# Shaping a minibinder against a DUF4440 protein

A phenylalanine sits on a loop of this DUF4440 domain-containing protein from Xenorhabdus, offering an aromatic ring among largely polar neighbours. The site around it includes a tyrosine-bearing strand and several charged side chains. Our binder is a helical protein of 75 residues. None of its versions has been made or tested: the structures and binding effects are all computed.

The target sequence: MVQESVAIFALLKNLEVSLHGKKRNNADWLNMVLHDDFLEISKSGYVYTKKDVFDVLTTEIKTNFQIFSKEFSMTFFDGNIALLTYQSYEIDRTGNPFNQALRSSIWQLSLTDQWQLRFHQGTLMPV

The starting binder: DEFDEEEEEVEDILLDIEEALEESGDEDAFEDALLDIYKKYDPHATERVVHRLRREGYTGRAALIVPTVFARLDR

The two are predicted to dock like this:
């Protein structure tokens, strides 16, 4: 239904944005949100597993850098798989955007009705 | 060959980090300097530095701050 699709889109955007914020450091939350077979490909082409990402994020210290996201789009497959695409960017001290990237995430609904991130890739935008 | 060039770039980044650490008066200034370093080099090279520091490490806070900043900017 259209209302379910709108609600799922809002939920997945919220989960995606939360992975950019303080919740990404919470071990219980992160373990719940990441699928056990999660795979990430970074902008530099490095491949990270759930264990790799979990170990990094639960031990990182805070930084002043903040990621912003815009232009989200969702494609829904058979009610249990969603492709989420968006643009991310950061703002430098002079107010200029940098590190702009196009992002793809595959979210998967678990048997216990939990949406989990199955795949993520960032690609640096052309100039 | 390509491997020699990559290792040379990693060493250049490490030297720039040492200079930034010596010149920065506080943690915010150091993070700003790390952003400048990240922009200067190939993202693959900065990610190699992250892996090297996690494995072998510099001592102290730089060993924690550098991987955090570079990895965040790469992801």
């Amino acid at each position: 239904m259209v209302q379910e699709s709108v609600a799922i889109f809002a939920l997945l955007k919220n989960l995606e944005v939360s992975l950019h914020g303080k919740k990404r450091n919470n071990a219980d939350w992160l373990n719940m949100v990441l699928h056990d077979d999660f795979l990430e490909i970074s902008k530099s082409g490095y491949v990270y597993t759930k264990k790799d990402v979990f170990d990094v994020l639960t031990t990182e210290i805070k930084t002043n850098f903040q990621i912003f996201s815009k232009e989200f789009s969702m494609t829904f497959f058979d009610g249990n798989i969603a492709l989420l695409t968006y643009q991310s960017y950061e703002i430098d001290r002079t107010g200029n955007p940098f590190n702009q990237a196009l992002r793809s995430s595959i979210w998967q609904l678990s048997l216990t009705d939990q949406w989990q991130l199955r795949f993520h890739q960032g690609t640096l935008m052309p100039v | 060959d390509e491997f020699d060039e990559e290792e040379e770039e990693v060493e250049d980044i490490l030297l720039d980090i040492e200079e930034a650490l010596e010149e920065s008066g506080d943690e915010d200034a150091f993070e700003d300097a790390l952003l400048d370093i990240y922009k200067k080099y190939d993202p693959h090279a900065t990610e190699r530095v992250v892996h090297r520091l996690r494995r072998e490490g510099y001592t102290g806070r730089a060993a924690l701050i550098v991987p955090t900043v570079f990895a965040r900017l790469d992801r």

## Helix 4 and the target's loops

How does D74L affect the favourability of binding? It is predicted to rise. The binder's Asp74 hydrogen-bonds to target Ser42 and Ser44; leucine gives those bonds up but keeps the backbone pairing with target Lys43. Binder Tyr38 also gains a hydrogen bond to target Asn99. Perhaps stripping water from aspartate costs more than its bonds repay. D74L is carried forward.

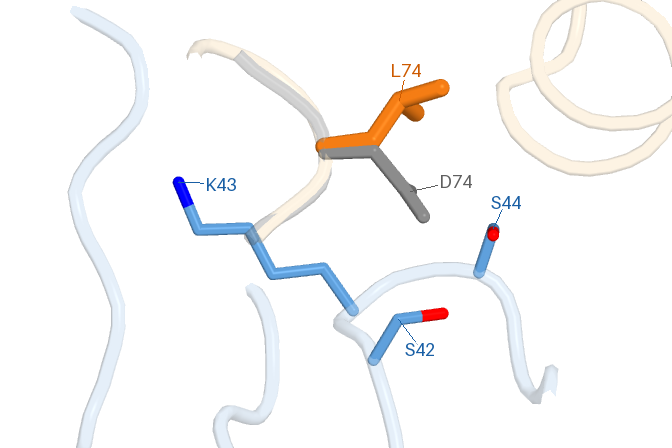
D74L beside target Ser42, Lys43 and Ser44, with the old side chain gray, the new one orange and target residues blue. Each close-up shows one of several predicted models, with close polar atoms joined by dashes; the description keeps to bonds found in a majority of the models.

Should D12R, L64R and T68S together be avoided? Not necessarily: predicted binding is about the same, though they are not kept. Binder position 12 makes no lasting contact either way, and Arg64 only grazes target Ile61. Ser68 trades threonine's broader packing for a hydrogen bond to Ile61's backbone. Elsewhere, binder Arg72 gains a salt bridge to target Glu90 while binder Glu31 releases target Asn64, so gains and losses may cancel.

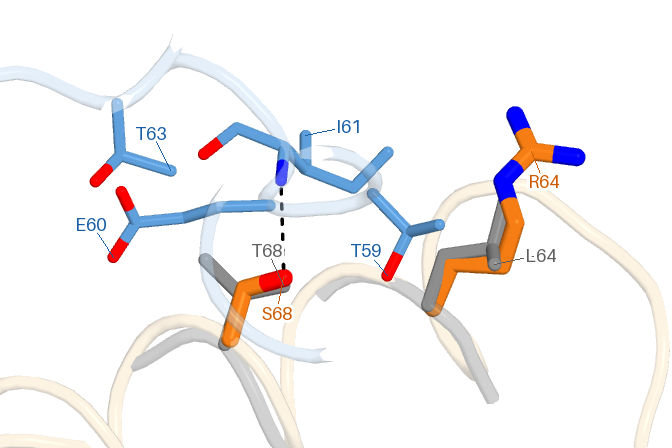
T68S and L64R with target Thr59, Glu60, Ile61 and Thr63.

After D32S, R72M and L73E, how does the binder compare with the best design so far? It is predicted to bind far worse. Previously, Asp32 lay against target Arg93, Arg72 bonded to target Glu60 and the Phe65 backbone, and Leu73 covered target Phe98. The variant cannot be placed reliably. Losing arginine's bonds and putting a charge beside an aromatic ring are both plausible causes.

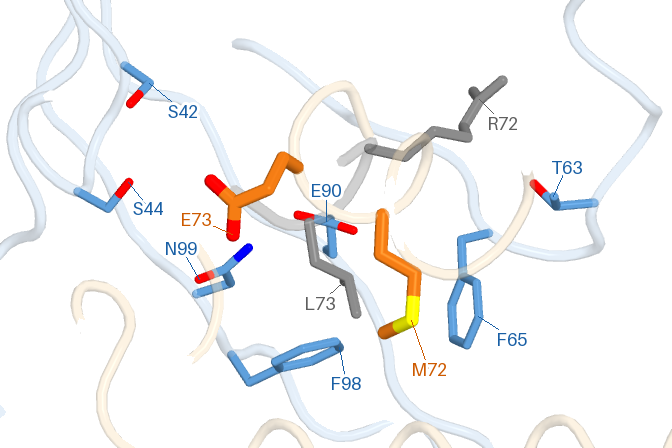
L73E and R72M laid onto the earlier pose, near target Phe65, Glu90, Phe98 and Asn99.

Do L35Y, R72D and R75D improve, impair or maintain binding? They are expected to impair it severely. Leu35 had nestled against target Phe65, Asp92 and Phe98, while Arg72 and Arg75 paired with target Glu60 and Glu40. No dependable complex emerges, but tyrosine may crowd its neighbours, and the aspartates would face like charges.

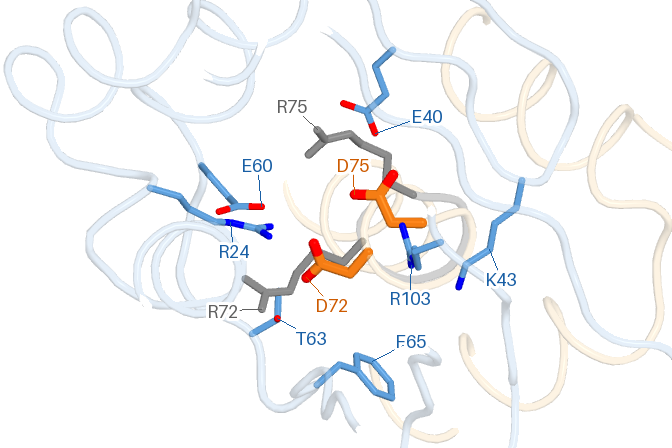
R72D and R75D laid onto the earlier pose, near target Arg24, Glu40, Glu60 and Arg103.

## The tyrosine strand and the binder's tail

What do P43S, E47I and R54L do to binding? It becomes less favourable in the prediction. Pro43 had touched target Ser44, Arg54 had touched target Val56, and Glu47 had hydrogen-bonded to target Ser42, Ser44 and Tyr48. Isoleucine cannot satisfy those hydroxyls, which makes it a suspect, although the new arrangement is uncertain and the substitutions cannot be separated.

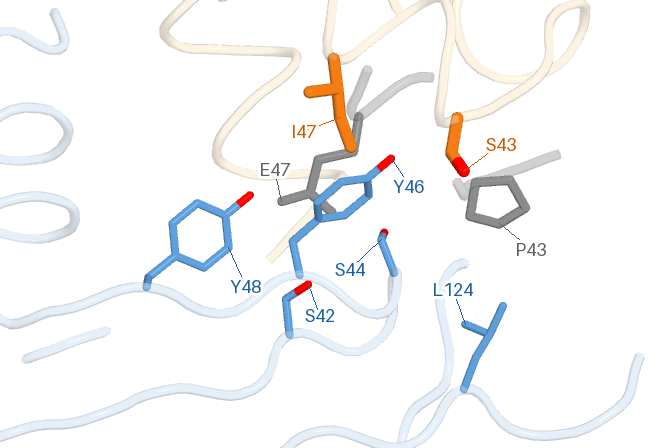
E47I and P43S with target Ser42, Ser44, Tyr46, Tyr48 and Leu124.

Is R75Q one to avoid? No, it boosts predicted binding. The binder's last residue loses its salt bridge to target Glu40 and keeps its backbone hydrogen bond to target Arg103. The contacts alone do not explain the gain, though a positive charge may sit uneasily near the target's Arg24 and Arg103. R75Q joins D74L.

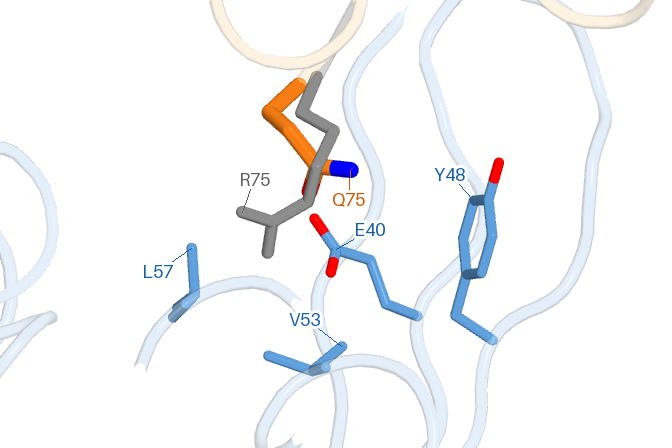
R75Q with target Glu40, Tyr48, Val53 and Leu57.

How does H51N measure up to the best design so far? Its modelled binding is worse. The binder's histidine lies against target Tyr46 and Tyr48 and hydrogen-bonds to the latter, whereas the smaller asparagine scarcely reaches either here. The backbone pairing of binder Leu74 with target Lys43 goes too. Lost ring packing is a likely cost.

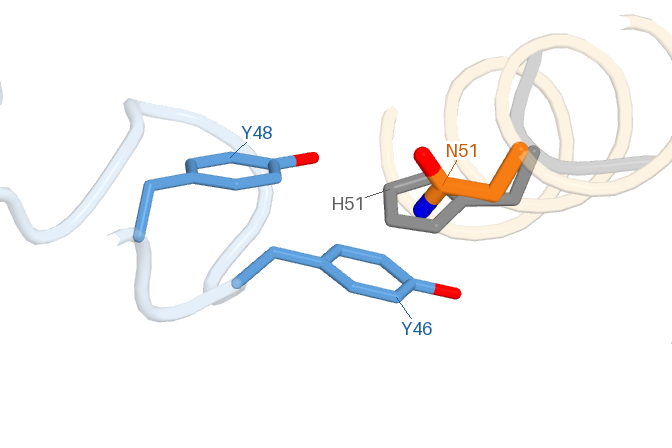
H51N beside target Tyr46 and Tyr48.

## Along the target loop from Glu60 to Phe65

Is E31L likely to help, hurt or change nothing? It is predicted to hurt. The binder's Glu31 rests on target Thr63 and Asn64, hydrogen-bonding to both the side chain and backbone of Asn64. Leucine holds no steady contact, and binder Asp28 loses its bond to Asn64 as well. This stretch of loop seems to need a polar partner.

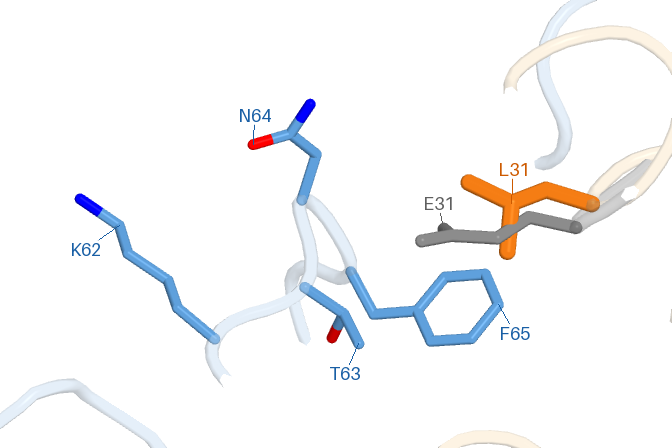
E31L with target Lys62, Thr63, Asn64 and Phe65.

How is binding affected by D4N, T68S and F70M? Its computed favourability goes down. Binder positions 4 and 70 have no stable target contact before or after. Thr68 had fitted against target Glu60, Ile61 and Thr63, while serine offers only a hydrogen bond to Ile61's backbone. The cost could lie there or within the binder's own fold.

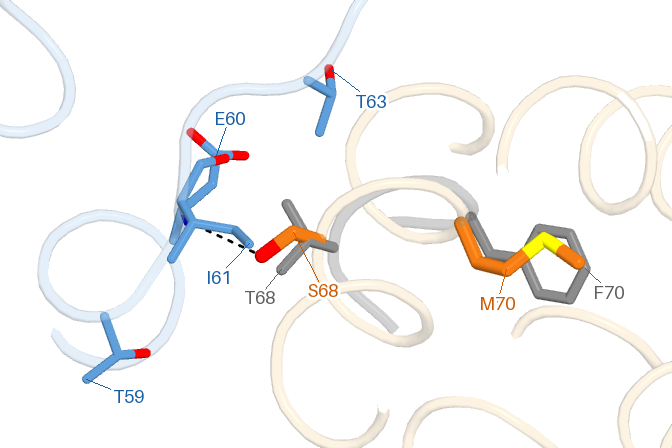
T68S and F70M with target Thr59, Glu60, Ile61 and Thr63.

Should we steer clear of combining E8R, H51N and T68S? Yes, predicted binding drops. Binder position 8 stays out of the interface. Asn51 keeps a hydrogen bond to target Tyr48 without histidine's packing, and Ser68 engages only target Ile61. Binder Arg72 also loses its salt bridge to target Glu60. The drop resembles that of H51N alone, though the others may contribute.

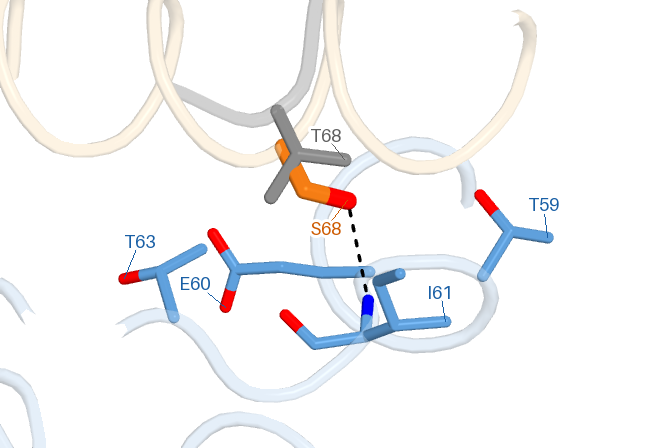
T68S beside the target stretch of Thr59, Glu60, Ile61 and Thr63.

Where do K39A, I65R and R72V leave the binder relative to the best design so far? Far behind in predicted binding. Lys39 had paired with target Asp92, Ile65 had leaned on target Ile61, and Arg72 had reached target Glu60 and the backbones of His20 and Phe65. No trustworthy placement remains. Alanine and valine cannot make those polar links, and arginine brings charge to a nonpolar contact, so each could do harm.

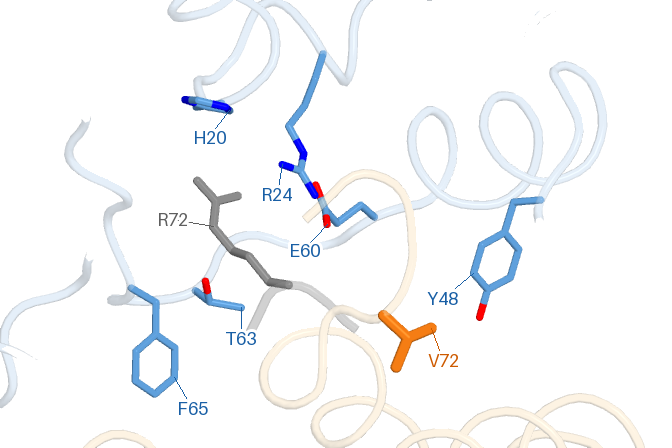
R72V laid onto the earlier pose, near target His20, Arg24, Glu60 and Phe65.

## The tail, helix 3 and their neighbours

Does Q75E improve, impair or maintain binding? It is expected to maintain it. Glutamate keeps the backbone bond to target Arg103, adds another to Lys43 and forms a salt bridge with Arg24, but it also approaches the target's negative Glu60. Attraction and repulsion may balance. Gln75 stays.

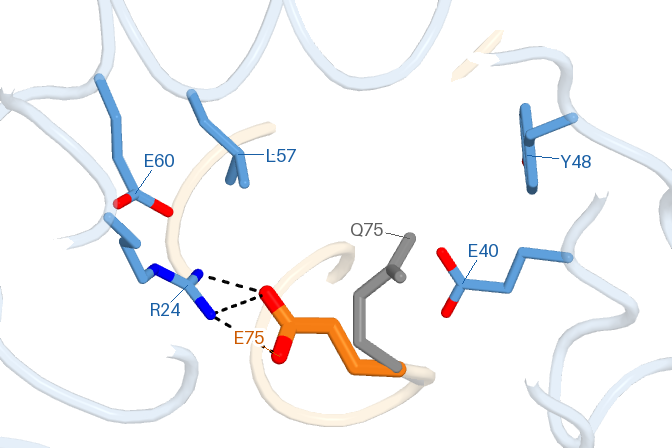
Q75E with target Arg24, Glu40 and Glu60.

Which way do K39H, H51F and L64S move binding? Toward weaker predicted affinity. His39 still touches target Phe98 but lacks lysine's salt bridge to Asp92. Phe51 preserves the packing against target Tyr46 and Tyr48 without the hydrogen bond. Binder position 64 only brushes target Ile61 in either form. The missing polar bonds are a reasonable explanation.

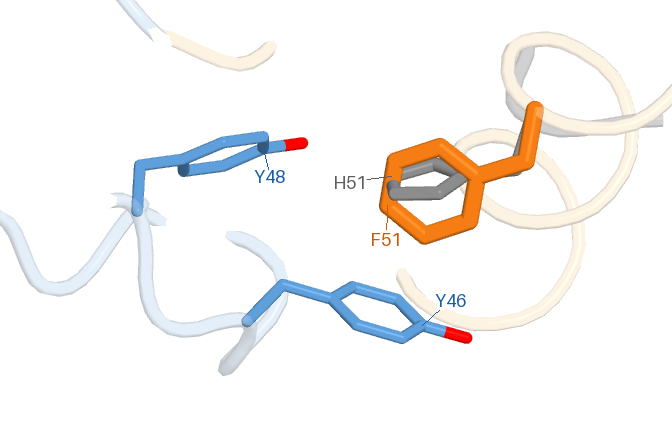
H51F beside target Tyr46 and Tyr48.

Are E47D, L74M and Q75S best avoided as a set? Yes, modelled binding falls sharply, and the binder finds no convincing position. Leu74 and Gln75 had bonded through their backbones to target Lys43 and Arg103, so their contacts say little about the fall. Shortening Glu47 might strain its bonds to target Ser42, Ser44 and Tyr48, but this trial cannot isolate that.

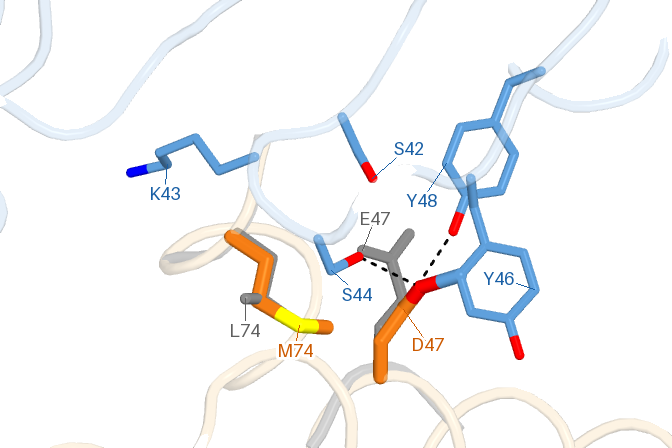
E47D and L74M with target Ser42, Lys43, Ser44, Tyr46 and Tyr48.

With H51N, L64R and P67F, how does the binder compare with the best design so far? It is predicted to bind better. Phe67 reaches target Val56, where proline made no steady contact. Arg64 settles against target Ile61, which leucine only skimmed, and hydrogen-bonds to the Thr59 backbone. Asn51 retains contact with target Tyr46 and a bond to Tyr48. Since H51N alone hurt, the gain probably depends on one or both companions. All three are kept.

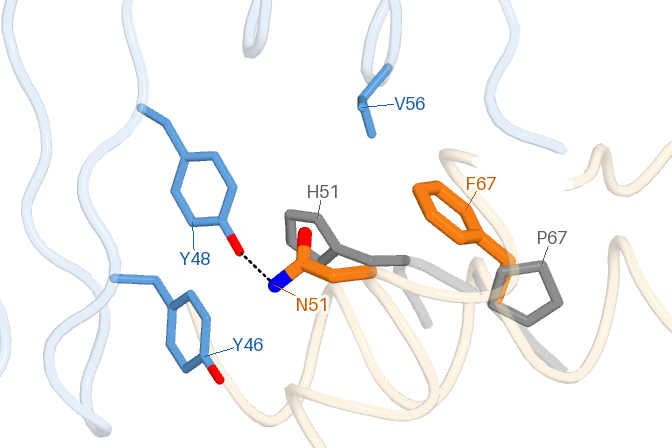
H51N and P67F with target Tyr46, Tyr48 and Val56.

## Across the width of the site

Would Y38M, H44R and R64K strengthen, weaken or preserve binding? The prediction is that they weaken it. Met38 still touches target Phe98 but cannot replace tyrosine's hydrogen bond to Asn99. Arg44 exchanges histidine's bond to target Ser44 and packing against Tyr46 for a backbone bond to Tyr46. Lys64 hardly reaches target Thr59 or Ile61. Any of these losses could matter.

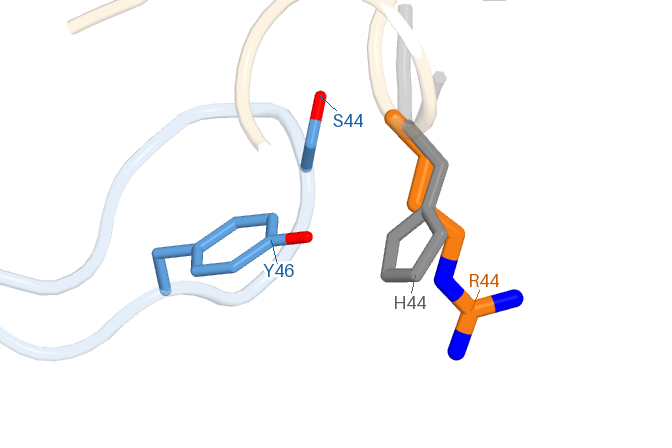
H44R beside target Ser44 and Tyr46.

How favourable is binding after E47D, F67D and L74V? Far less so, as computed. Asp47 keeps glutamate's hydrogen bonds but no longer lies against target Tyr48, and Val74 keeps the backbone pairing with target Lys43. Asp67 abandons target Val56. Lost nonpolar packing may be responsible, though the contacts only partly explain so large a drop.

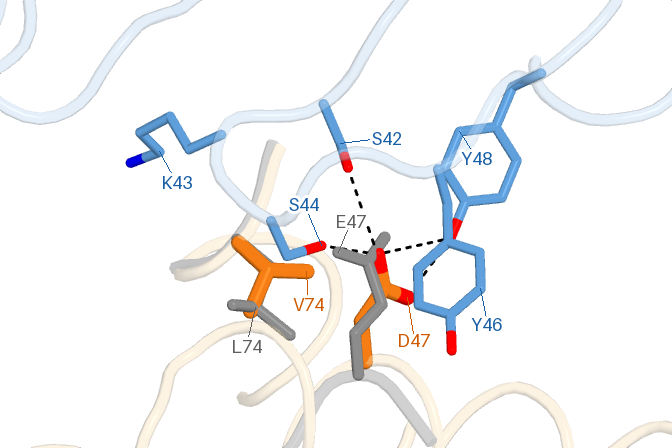
E47D and L74V with target Ser42, Lys43, Ser44, Tyr46 and Tyr48.

Should P43S, R48K and T68S be avoided? No, together they raise predicted affinity. Ser43 gives up proline's contact with target Leu124, and Lys48, like arginine before it, only grazes target Tyr46. Ser68 again swaps broader packing for a bond to target Ile61's backbone, while binder Arg54 returns to target Val56. T68S has also appeared in neutral and losing sets, so the source of the gain is unclear. All three are carried forward.

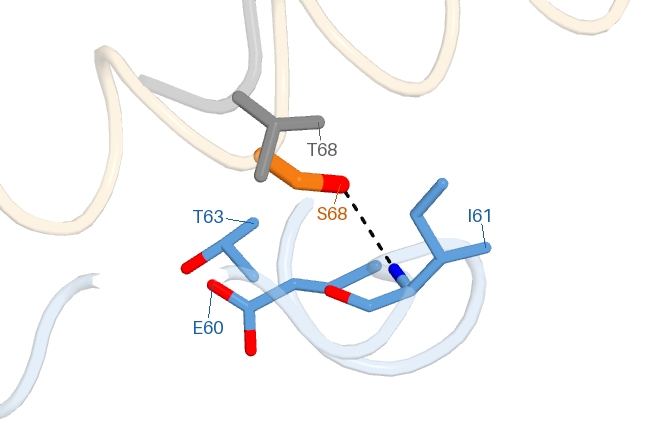
T68S with target Glu60, Ile61 and Thr63.

How do N51W, R72H and L73K fare against the best design so far? Predicted binding is far worse. Trp51 adds packing against target Tyr46, Tyr48 and Asp52. His72 still touches target Phe65 but loses arginine's bond to the His20 backbone, and Lys73 leaves the target Phe65 and Phe98 rings that leucine covered. The losses on helix 4 plausibly outweigh anything tryptophan adds.

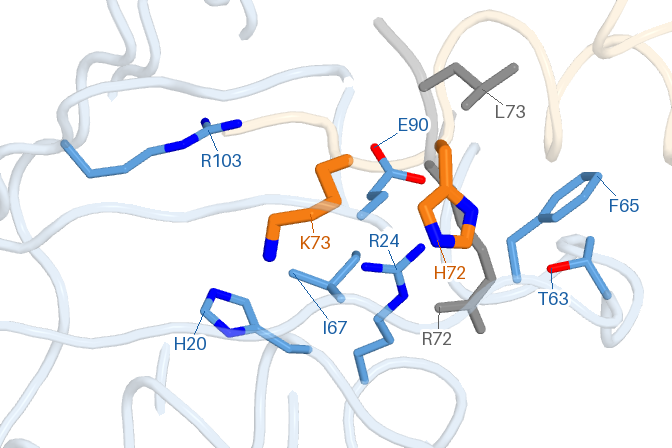
R72H and L73K with target His20, Arg24, Phe65, Glu90 and Arg103.

## The whole interface

The overall best design carries P43S, R48K, H51N, L64R, P67F, T68S, D74L and R75Q. It has a confidently modelled interface and is predicted to bind far better than the start.

Its sequence: DEFDEEEEEVEDILLDIEEALEESGDEDAFEDALLDIYKKYDSHATEKVVNRLRREGYTGRAARIVFSVFARLLQ

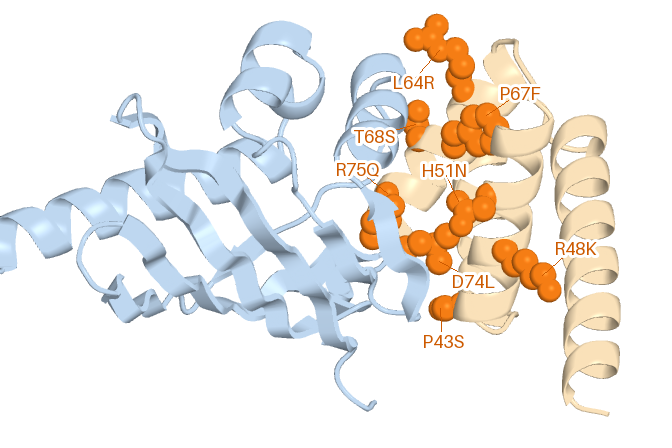
The final complex, with the target pale blue, the binder pale orange and side chains that differ from the start as orange spheres.

What does this target want? The predictions favour nonpolar side chains over its Phe65 and Phe98, supplied by binder Leu35, Val69 and Leu73, with hydrogen bonds around them. Binder Glu31 serves target Asn64, Tyr38 serves target Asn99, and Glu47 meets target Ser42, Ser44 and Tyr48. Of these binder positions, only 31 was tested alone.

They also favour leucine over aspartate at binder position 74, and glutamine or glutamate over arginine at 75. Position 51 seems to suit a hydrogen-bonding side chain: histidine beats asparagine in isolation, but asparagine works in a set with Arg64 and Phe67, which reach target Thr59 and Val56.

The predictions discourage replacing binder Arg72, putting a charge at 73, or making Glu47 shorter or nonpolar. Those substitutions always came with others, but every design carrying one lost predicted binding.